Nanobody mutations against a Desulfovibrionaceae pathogenicity locus protein

An arginine stands out on a helix of the target, the Pathogenicity locus protein from Desulfovibrionaceae, where its long, charged side chain lies among alanines and leucines. The sequence used here may be one domain of the protein. All structures and effects below come from computational prediction, and real binding may differ.

Target sequence: MSPCPATDGRALADLKSVGKATLADFRLLGVSSVAALAARDPRELYERLCRLKGVSVDICQYDLFCCAAAQARDPYLPPEQCDWFWWSRRRKATKPDKAED

Starting nanobody (VHH): EVQLVESGGGLVQPGGSLRLSCAASGFTFSDFDIIGWVRRAPGKGEELVAYILPGLDYTDYADSVKGRFTISADISKNTAYLQMNSLRVEDTAVYYCAKADYTEDGVSWHWGQGTLVTVSS

A model of the two together, with the target as the first chain:
């Protein structure tokens, strides 16, 4: 009927850009369902992951969390926004060039 | 009474090996569990060095221990293991077993009391 699933029968593994590593991260963070992910703030998830692992995790994981959360919140999310690279470019576009602070 | 009991720590020379064990009591490990090892070195924060998700057939390691440490779990024995090879002085720490459990409110963590590993010549 519709080109995208309208109902949320999706598992976290059904989300685009979500592979085993990101699934493991969600498990570490206590995110066990698409509904749970939809209710979470990707920045808070990323910061908690860094605290849990005791290191600064690659910022690309933040972009992946943004991508996954957006899909969780909107089953009809445009296909280009289901690619974590779109979120990486958006983050970089809203941030001043660094180099020299 | 839910407990995780670590064992296998001790004093070892650089380049040596140790095998840590984490036995669960009061509950049974399942394929949905996450079992991990966290270490705390003197004057440093906590570092998640290894974890295993049996249901995903997935393991991962901190960069500092990749290639030297191996985590495994034997669900039938209700035990997880950390094989530590090629040990270095900087691996000296108290090692804690931790197990995550999912609830409707999120995740609940069970911690062991830790086992000391000292790597010194």
């Amino acid at each position: 009927m519709s080109p995208c699933p309208a109902t949320d029968g999706r598992a976290l593994a059904d989300l685009k850009s979500v592979g085993k590593a990101t699934l493991a991260d969600f498990r570490l963070l206590g995110v066990s369902s698409v509904a749970a992910l939809a209710a979470r703030d990707p920045r808070e998830l990323y910061e908690r992951l860094c605290r849990l692992k005791g290191v600064s995790v690659d910022i690309c994981q933040y972009d992946l969390f943004c991508c996954a959360a957006a899909q969780a919140r909107d089953p009809y999310l445009p296909p280009e926004q289901c690619d974590w690279f779109w979120w990486s470019r958006r983050r970089k576009a809203t941030k001043p060039d660094k180099a020299e602070d | 009474e839910v407990q995780l009991v670590e064992s296998g720590g001790g004093l070892v020379q650089p380049g040596g090996s140790l095998r840590l064990s984490c036995a669960a009591s009061g509950f049974t490990f399942s394929d949905f569990d996450i079992i991990g090892w966290v270490r705390r070195a003197p004057g440093k924060g906590e570092e998640l060095v290894a974890y295993i998700l049996p249901g995903l057939d997935y393991t991962d390691y901190a960069d500092s221990v990749k290639g030297r440490f191996t985590i495994s779990a034997d669900i039938s024995k209700n035990t997880a293991y950390l094989q530590m090879n090629s040990l270095r002085v900087e691996d000296t720490a108290v090692y804690y077993c931790a197990k995550a459990d999912y609830t409707e409110d999120g995740v609940s963590w069970h911690w062991g009391q830790g086992t000391l590993v000292t790597v010194s010549s």

Numbering runs sequentially along each chain, not by an antibody scheme, and all mutations are in the binder. At the start, CDR1 and CDR2 lie along the target helix from K20 to L28, CDR3 reaches target R27 through G30 and L52, and binder framework residue L48 forms a backbone hydrogen bond with target K53.

The first candidate carries L53N and Y58F in CDR2 and is expected to be a much weaker binder than the start. Originally, L53 rests on target A24 and R27, while Y58 covers target K20, A21 and A24. The variant has no reliable bound position, and the effects of making one side chain polar and removing the other's hydroxyl cannot be separated.

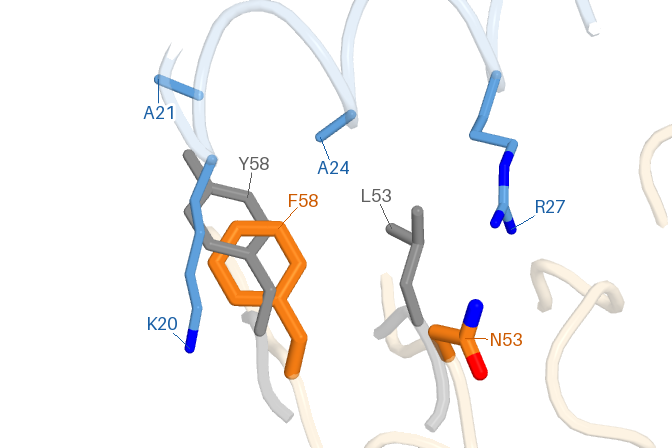
Y58F and L53N overlaid on the earlier pose, with old side chains gray, new ones orange, and target K20, A21, A24 and R27 blue. The close-ups each come from a single predicted structure, whose polar contacts are dashed; the discussion ignores those that don't recur across predictions.

Together, F32M in CDR1 and Y51L and D57Y in CDR2 are expected to reduce affinity sharply. F32 and D57 only graze the target, whereas Y51 lies against target L28 and K53. Losing that broad ring is a plausible cause, but no dependable complex is predicted to confirm it.

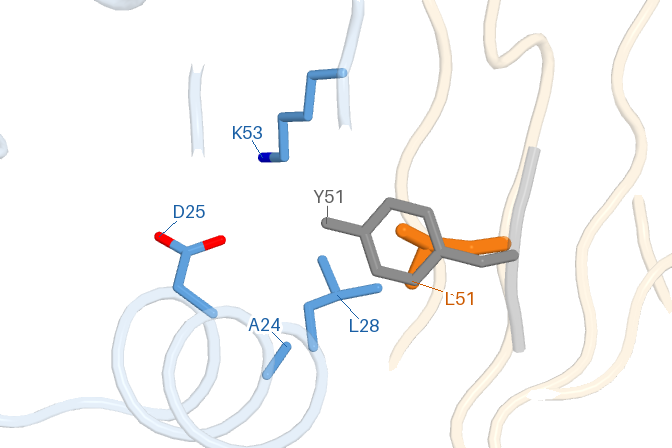
Y51L beside target A24, D25, L28 and K53.

With F32D in CDR1 and Y102F in CDR3, expected affinity is about the same, and neither mutation is kept. D32 gains a backbone hydrogen bond to target R27. F102 still touches target R27 and G30 but loses tyrosine's bond to the R27 backbone. The changes may offset each other, or both may matter little.

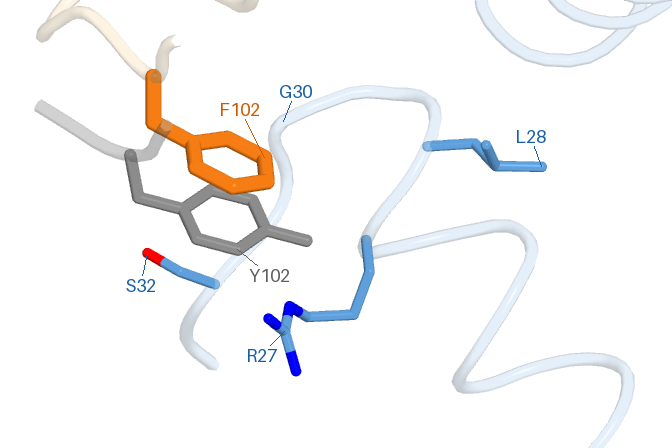
Y102F near target R27, L28 and G30.

Combining L53W and Y58L is expected to give a much weaker binder. The candidate cannot be placed on the target with confidence. Tryptophan may crowd target A24 and R27, and leucine may cover target K20 and A21 less well than a flat ring.

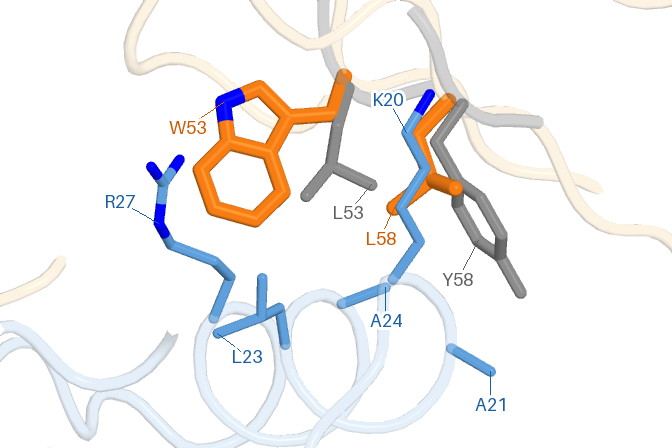
Y58L and L53W superimposed on the earlier pose, by target K20, A21, A24 and R27.

G106T in CDR3 leaves predicted affinity essentially unchanged and is set aside. Glycine brushes target G30, while threonine makes no lasting contact. Binder D105 picks up contacts with target S32 and A36, and the binder's F32 backbone bonds to target R27, but these additions bring no evident benefit.

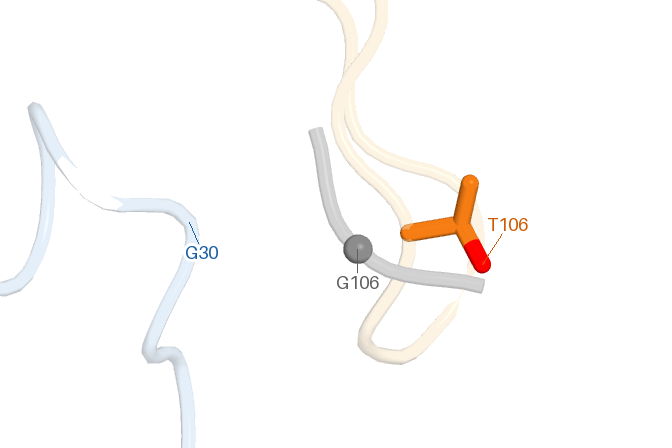
G106T next to target G30.

A candidate with Y51H, Y58W and G106E is expected to bind far more weakly. It alters the tyrosines lying on target L28 and A24 and adds a charge near target G30. No trustworthy pose results, so the cause is unclear, though keeping rings at 51 and 58 is not sufficient here.

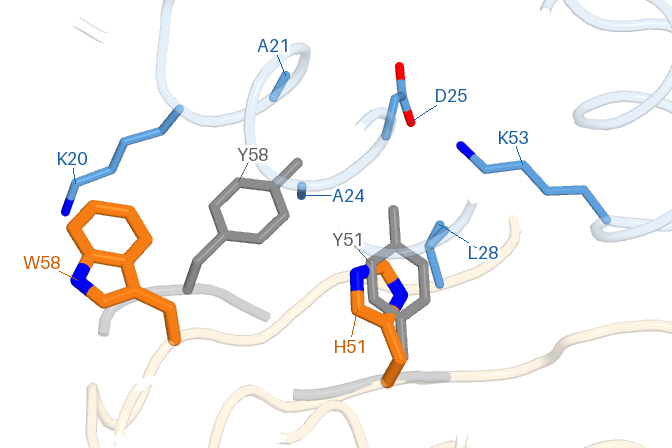
Y58W and Y51H laid over the earlier pose, with target K20, A24, L28 and K53.

A large drop in affinity is expected from L53D with Y58T. Aspartate could in principle pair with target R27, but the prediction finds no convincing complex. Threonine is much smaller than tyrosine and may leave target K20, A21 and A24 uncovered.

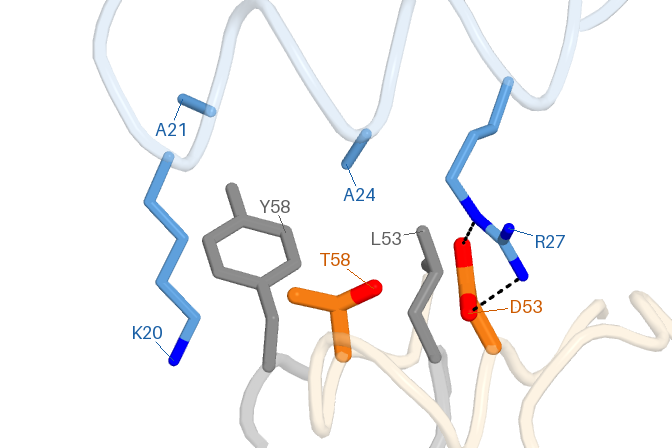
Y58T and L53D with target K20, A21, A24 and R27.

I34S in CDR1 with Y58R is expected to reduce affinity greatly. I34 normally sits against target R27 and L28, and the variant's placement is uncertain. Serine gives up hydrophobic surface, while arginine brings positive charge near target K20, and either could be responsible.

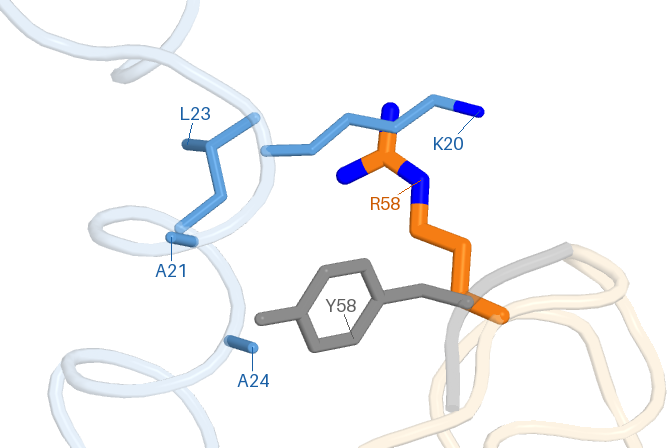
Y58R overlaid on the earlier pose, near target K20, A21, L23 and A24.

Pairing F32D with L53D is expected to enhance affinity, and this candidate replaces the start as the best design so far. D53 forms a salt bridge with target R27, where leucine offered only nonpolar contact. The D32 backbone bonds to the same arginine, and binder L56 settles onto target A24. Since F32D brought no gain alongside Y102F, the salt bridge is the likelier source. The result also points to Y58T as the problem in the earlier L53D candidate.

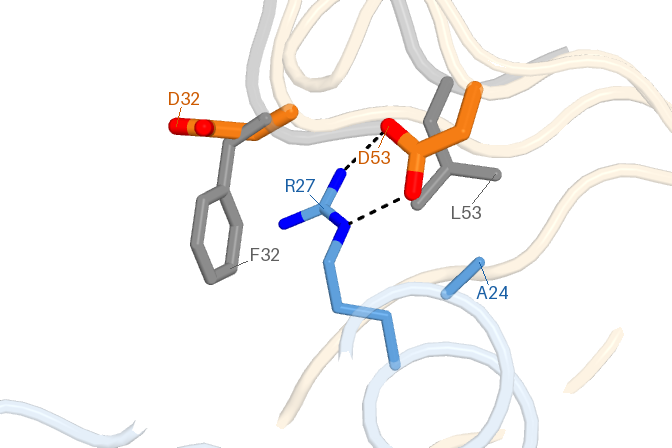
L53D and F32D with target A24 and R27.

Adding G55S in CDR2 is expected to make a stronger binder, and the mutation is carried forward. Glycine had no stable contact, whereas serine hydrogen bonds to target R27. As the only mutation, it earns the credit, probably because its small hydroxyl gives the arginine another partner without crowding it.

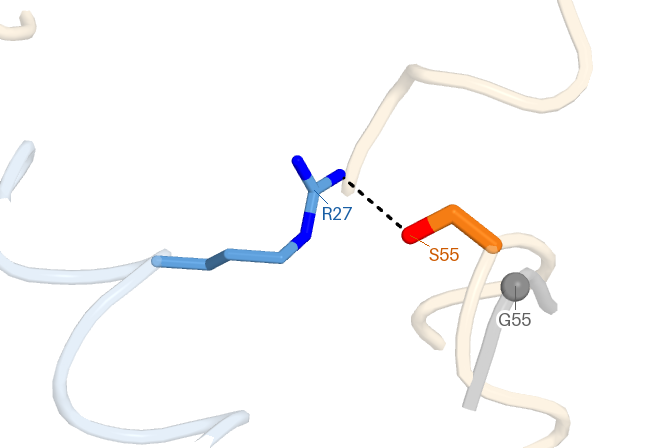
G55S beside target R27.

The candidate bearing Y58D and Y102Q is expected to be a far weaker binder than the best design so far. It removes one ring from target K20, A21 and A24 and another from target R27, and no clear binding mode remains. Any attraction between aspartate and target K20 apparently fails to compensate.

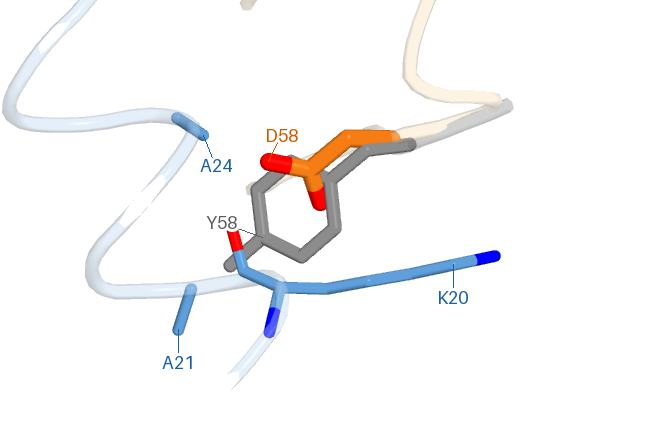
Y58D placed on the earlier pose, facing target K20, A21 and A24.

In CDR3, A100L, D105Y and V107P together are expected to enhance affinity, and all three are kept. L100 reaches target L28, which alanine did not. Where valine touched target L29 and G30, P107 nestles among target L28, L29, R48 and L52. Y105 only skims target R48, and binder W109 gains a hydrogen bond to the backbone of target L52. Proline's rigid, nonpolar ring plausibly suits this leucine patch, although this candidate alone cannot assign the credit.

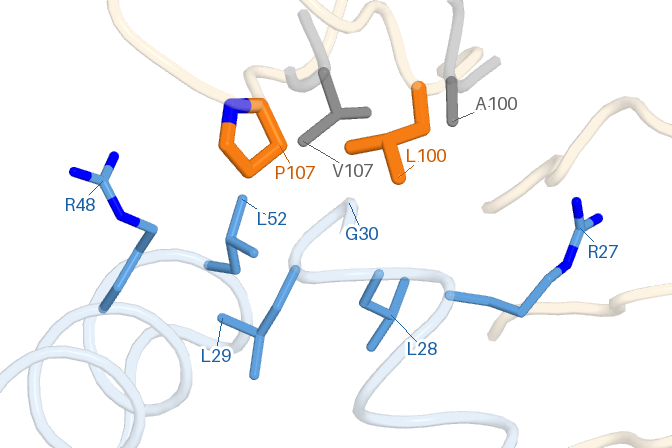
V107P and A100L among target L28, L29, R48 and L52.

Reverting two positions with S55G and P107V is expected to reduce affinity, so serine and proline stay. Glycine loses the hydrogen bond to target R27, and valine makes only glancing contact with target L28, L29 and G30. Binder D32 and W109 also lose their hydrogen bonds to the target. Both reversions may contribute.

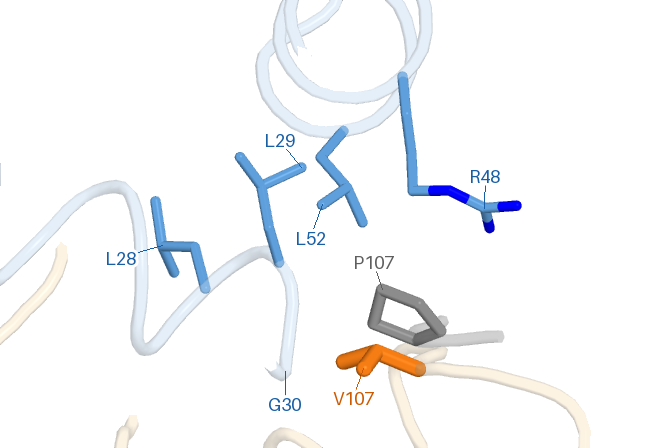
P107V near target L28, L29, G30, R48 and L52.

Y102K is expected to leave affinity about where it is, and is not adopted. Lysine gives up tyrosine's bond to the target R27 backbone and its contact with target G30. Elsewhere, binder D32 gains a salt bridge with R27, while P107 trades target R48 and L52 for G30. The tyrosine seems dispensable in this setting.

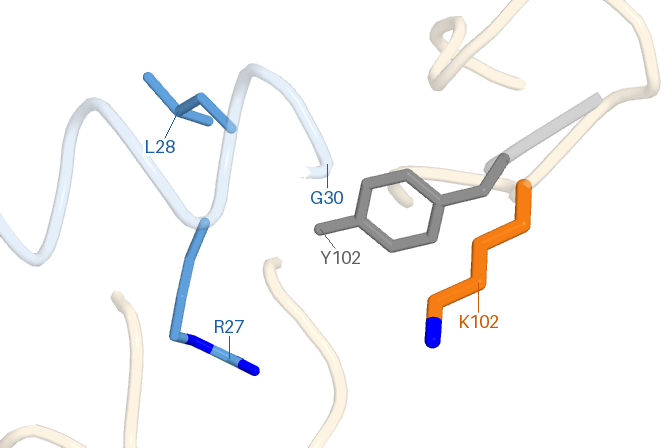
Y102K beside target R27, L28 and G30.

A weaker binder is expected from Y102F with P107V. F102 stays on target G30 without the bond to target R27, and valine only brushes the leucines that proline sat firmly against. Because position 102 has tolerated both phenylalanine and lysine, losing proline is the more likely cause.

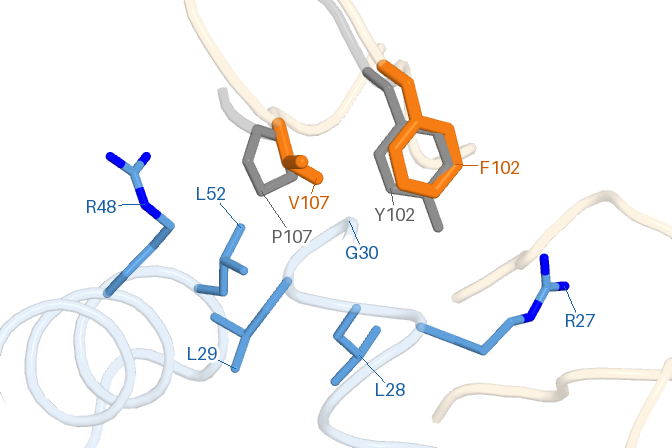
P107V and Y102F with target R27, L28, L29, G30 and L52.

D53Q, P107Q and S108T are together expected to reduce affinity greatly. Q53 exchanges the salt bridge for hydrogen bonds to target R27 and the A24 backbone. Q107 touches target L29 and L52 and bonds to target R48 and the L29 backbone, while T108 loses serine's faint contact with target L52. These contacts do not readily explain so large a drop, though neutral, flexible glutamines may be poor substitutes for a charge and a rigid ring.

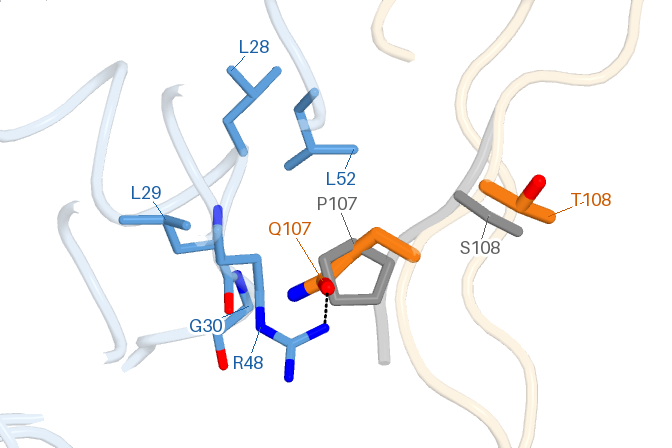
P107Q and S108T near target L28, L29, R48 and L52.

With Y51M, L56Y and W109L, the candidate is expected to be a much weaker binder. Y51 and W109 both lay on target L28, and L56 on target L23 and A24, but the variant has no well-defined pose. Stripping the aromatic rings from around L28 may be to blame, though added bulk at 56 cannot be excluded.

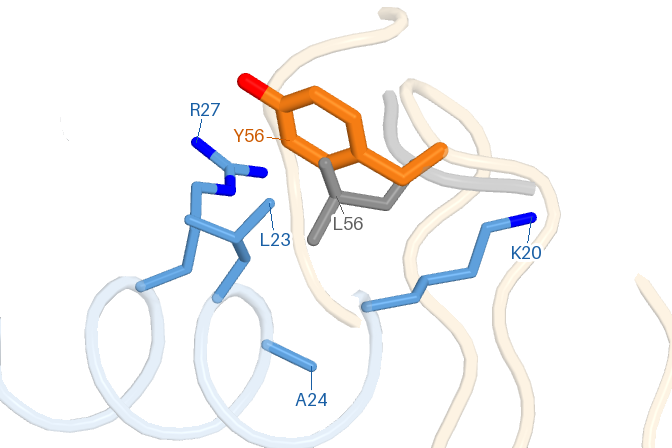
L56Y superimposed on the earlier pose, by target K20, L23, A24 and R27.

L56F with L100A is expected to bind about as well as the best design so far, and is not kept. F56 retains the backbone hydrogen bond to target K20 and spreads over target K20, L23, A24 and R27. A100 loses target L28, which binder Y102 now touches. Either the changes balance or neither binder leucine is critical.

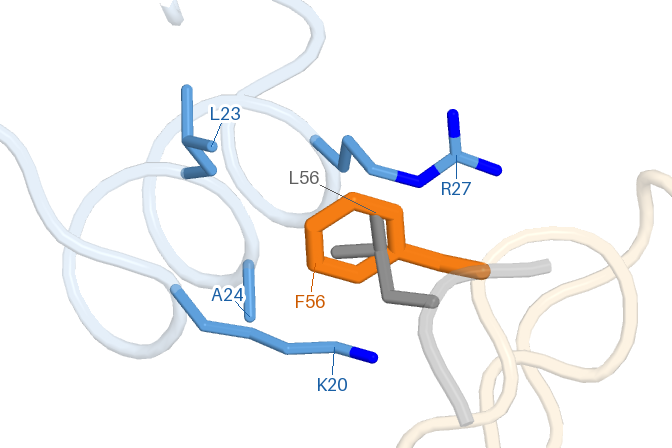
L56F against target K20, L23, A24 and R27.

The best design overall carries F32D, L53D, G55S, A100L, D105Y and V107P. It is expected to be a much stronger binder than the start, and its interface is predicted with confidence.

Final sequence: EVQLVESGGGLVQPGGSLRLSCAASGFTFSDDDIIGWVRRAPGKGEELVAYIDPSLDYTDYADSVKGRFTISADISKNTAYLQMNSLRVEDTAVYYCAKLDYTEYGPSWHWGQGTLVTVSS

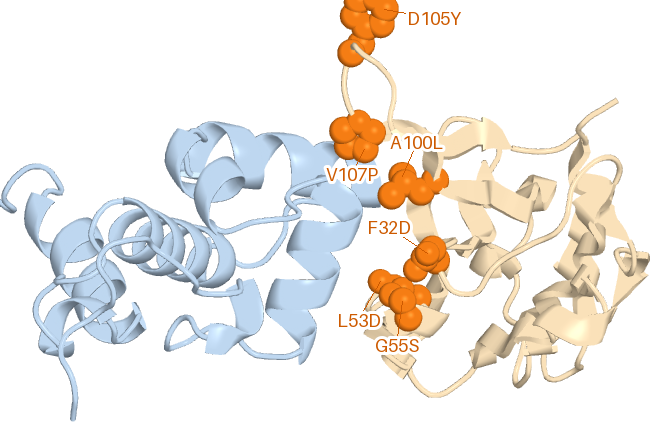
The final complex, with the target pale blue, the binder pale orange and side chains that differ from the start as orange spheres.

The predictions favor a binder that surrounds target R27 with compact polar partners: aspartate at 53 for a salt bridge, serine at 55 for a hydrogen bond, and the backbone at 32. The patch formed by target L28, L29 and L52 calls for nonpolar cover, with proline at 107 the best-supported choice and binder I34, Y51 and W109 gathered around L28. Binder L56 and Y58 cover the target helix from K20 to A24, while target K53 is held by the binder's L48 backbone and a salt bridge from D60.

Binder positions 100 and 102 appear more forgiving, as does threonine at 106. The predictions argue against valine at 107, the glutamine pair at 53 and 107, and replacing Y51 or Y58. Every candidate that changes either tyrosine is expected to bind far more weakly, although each also carries other mutations.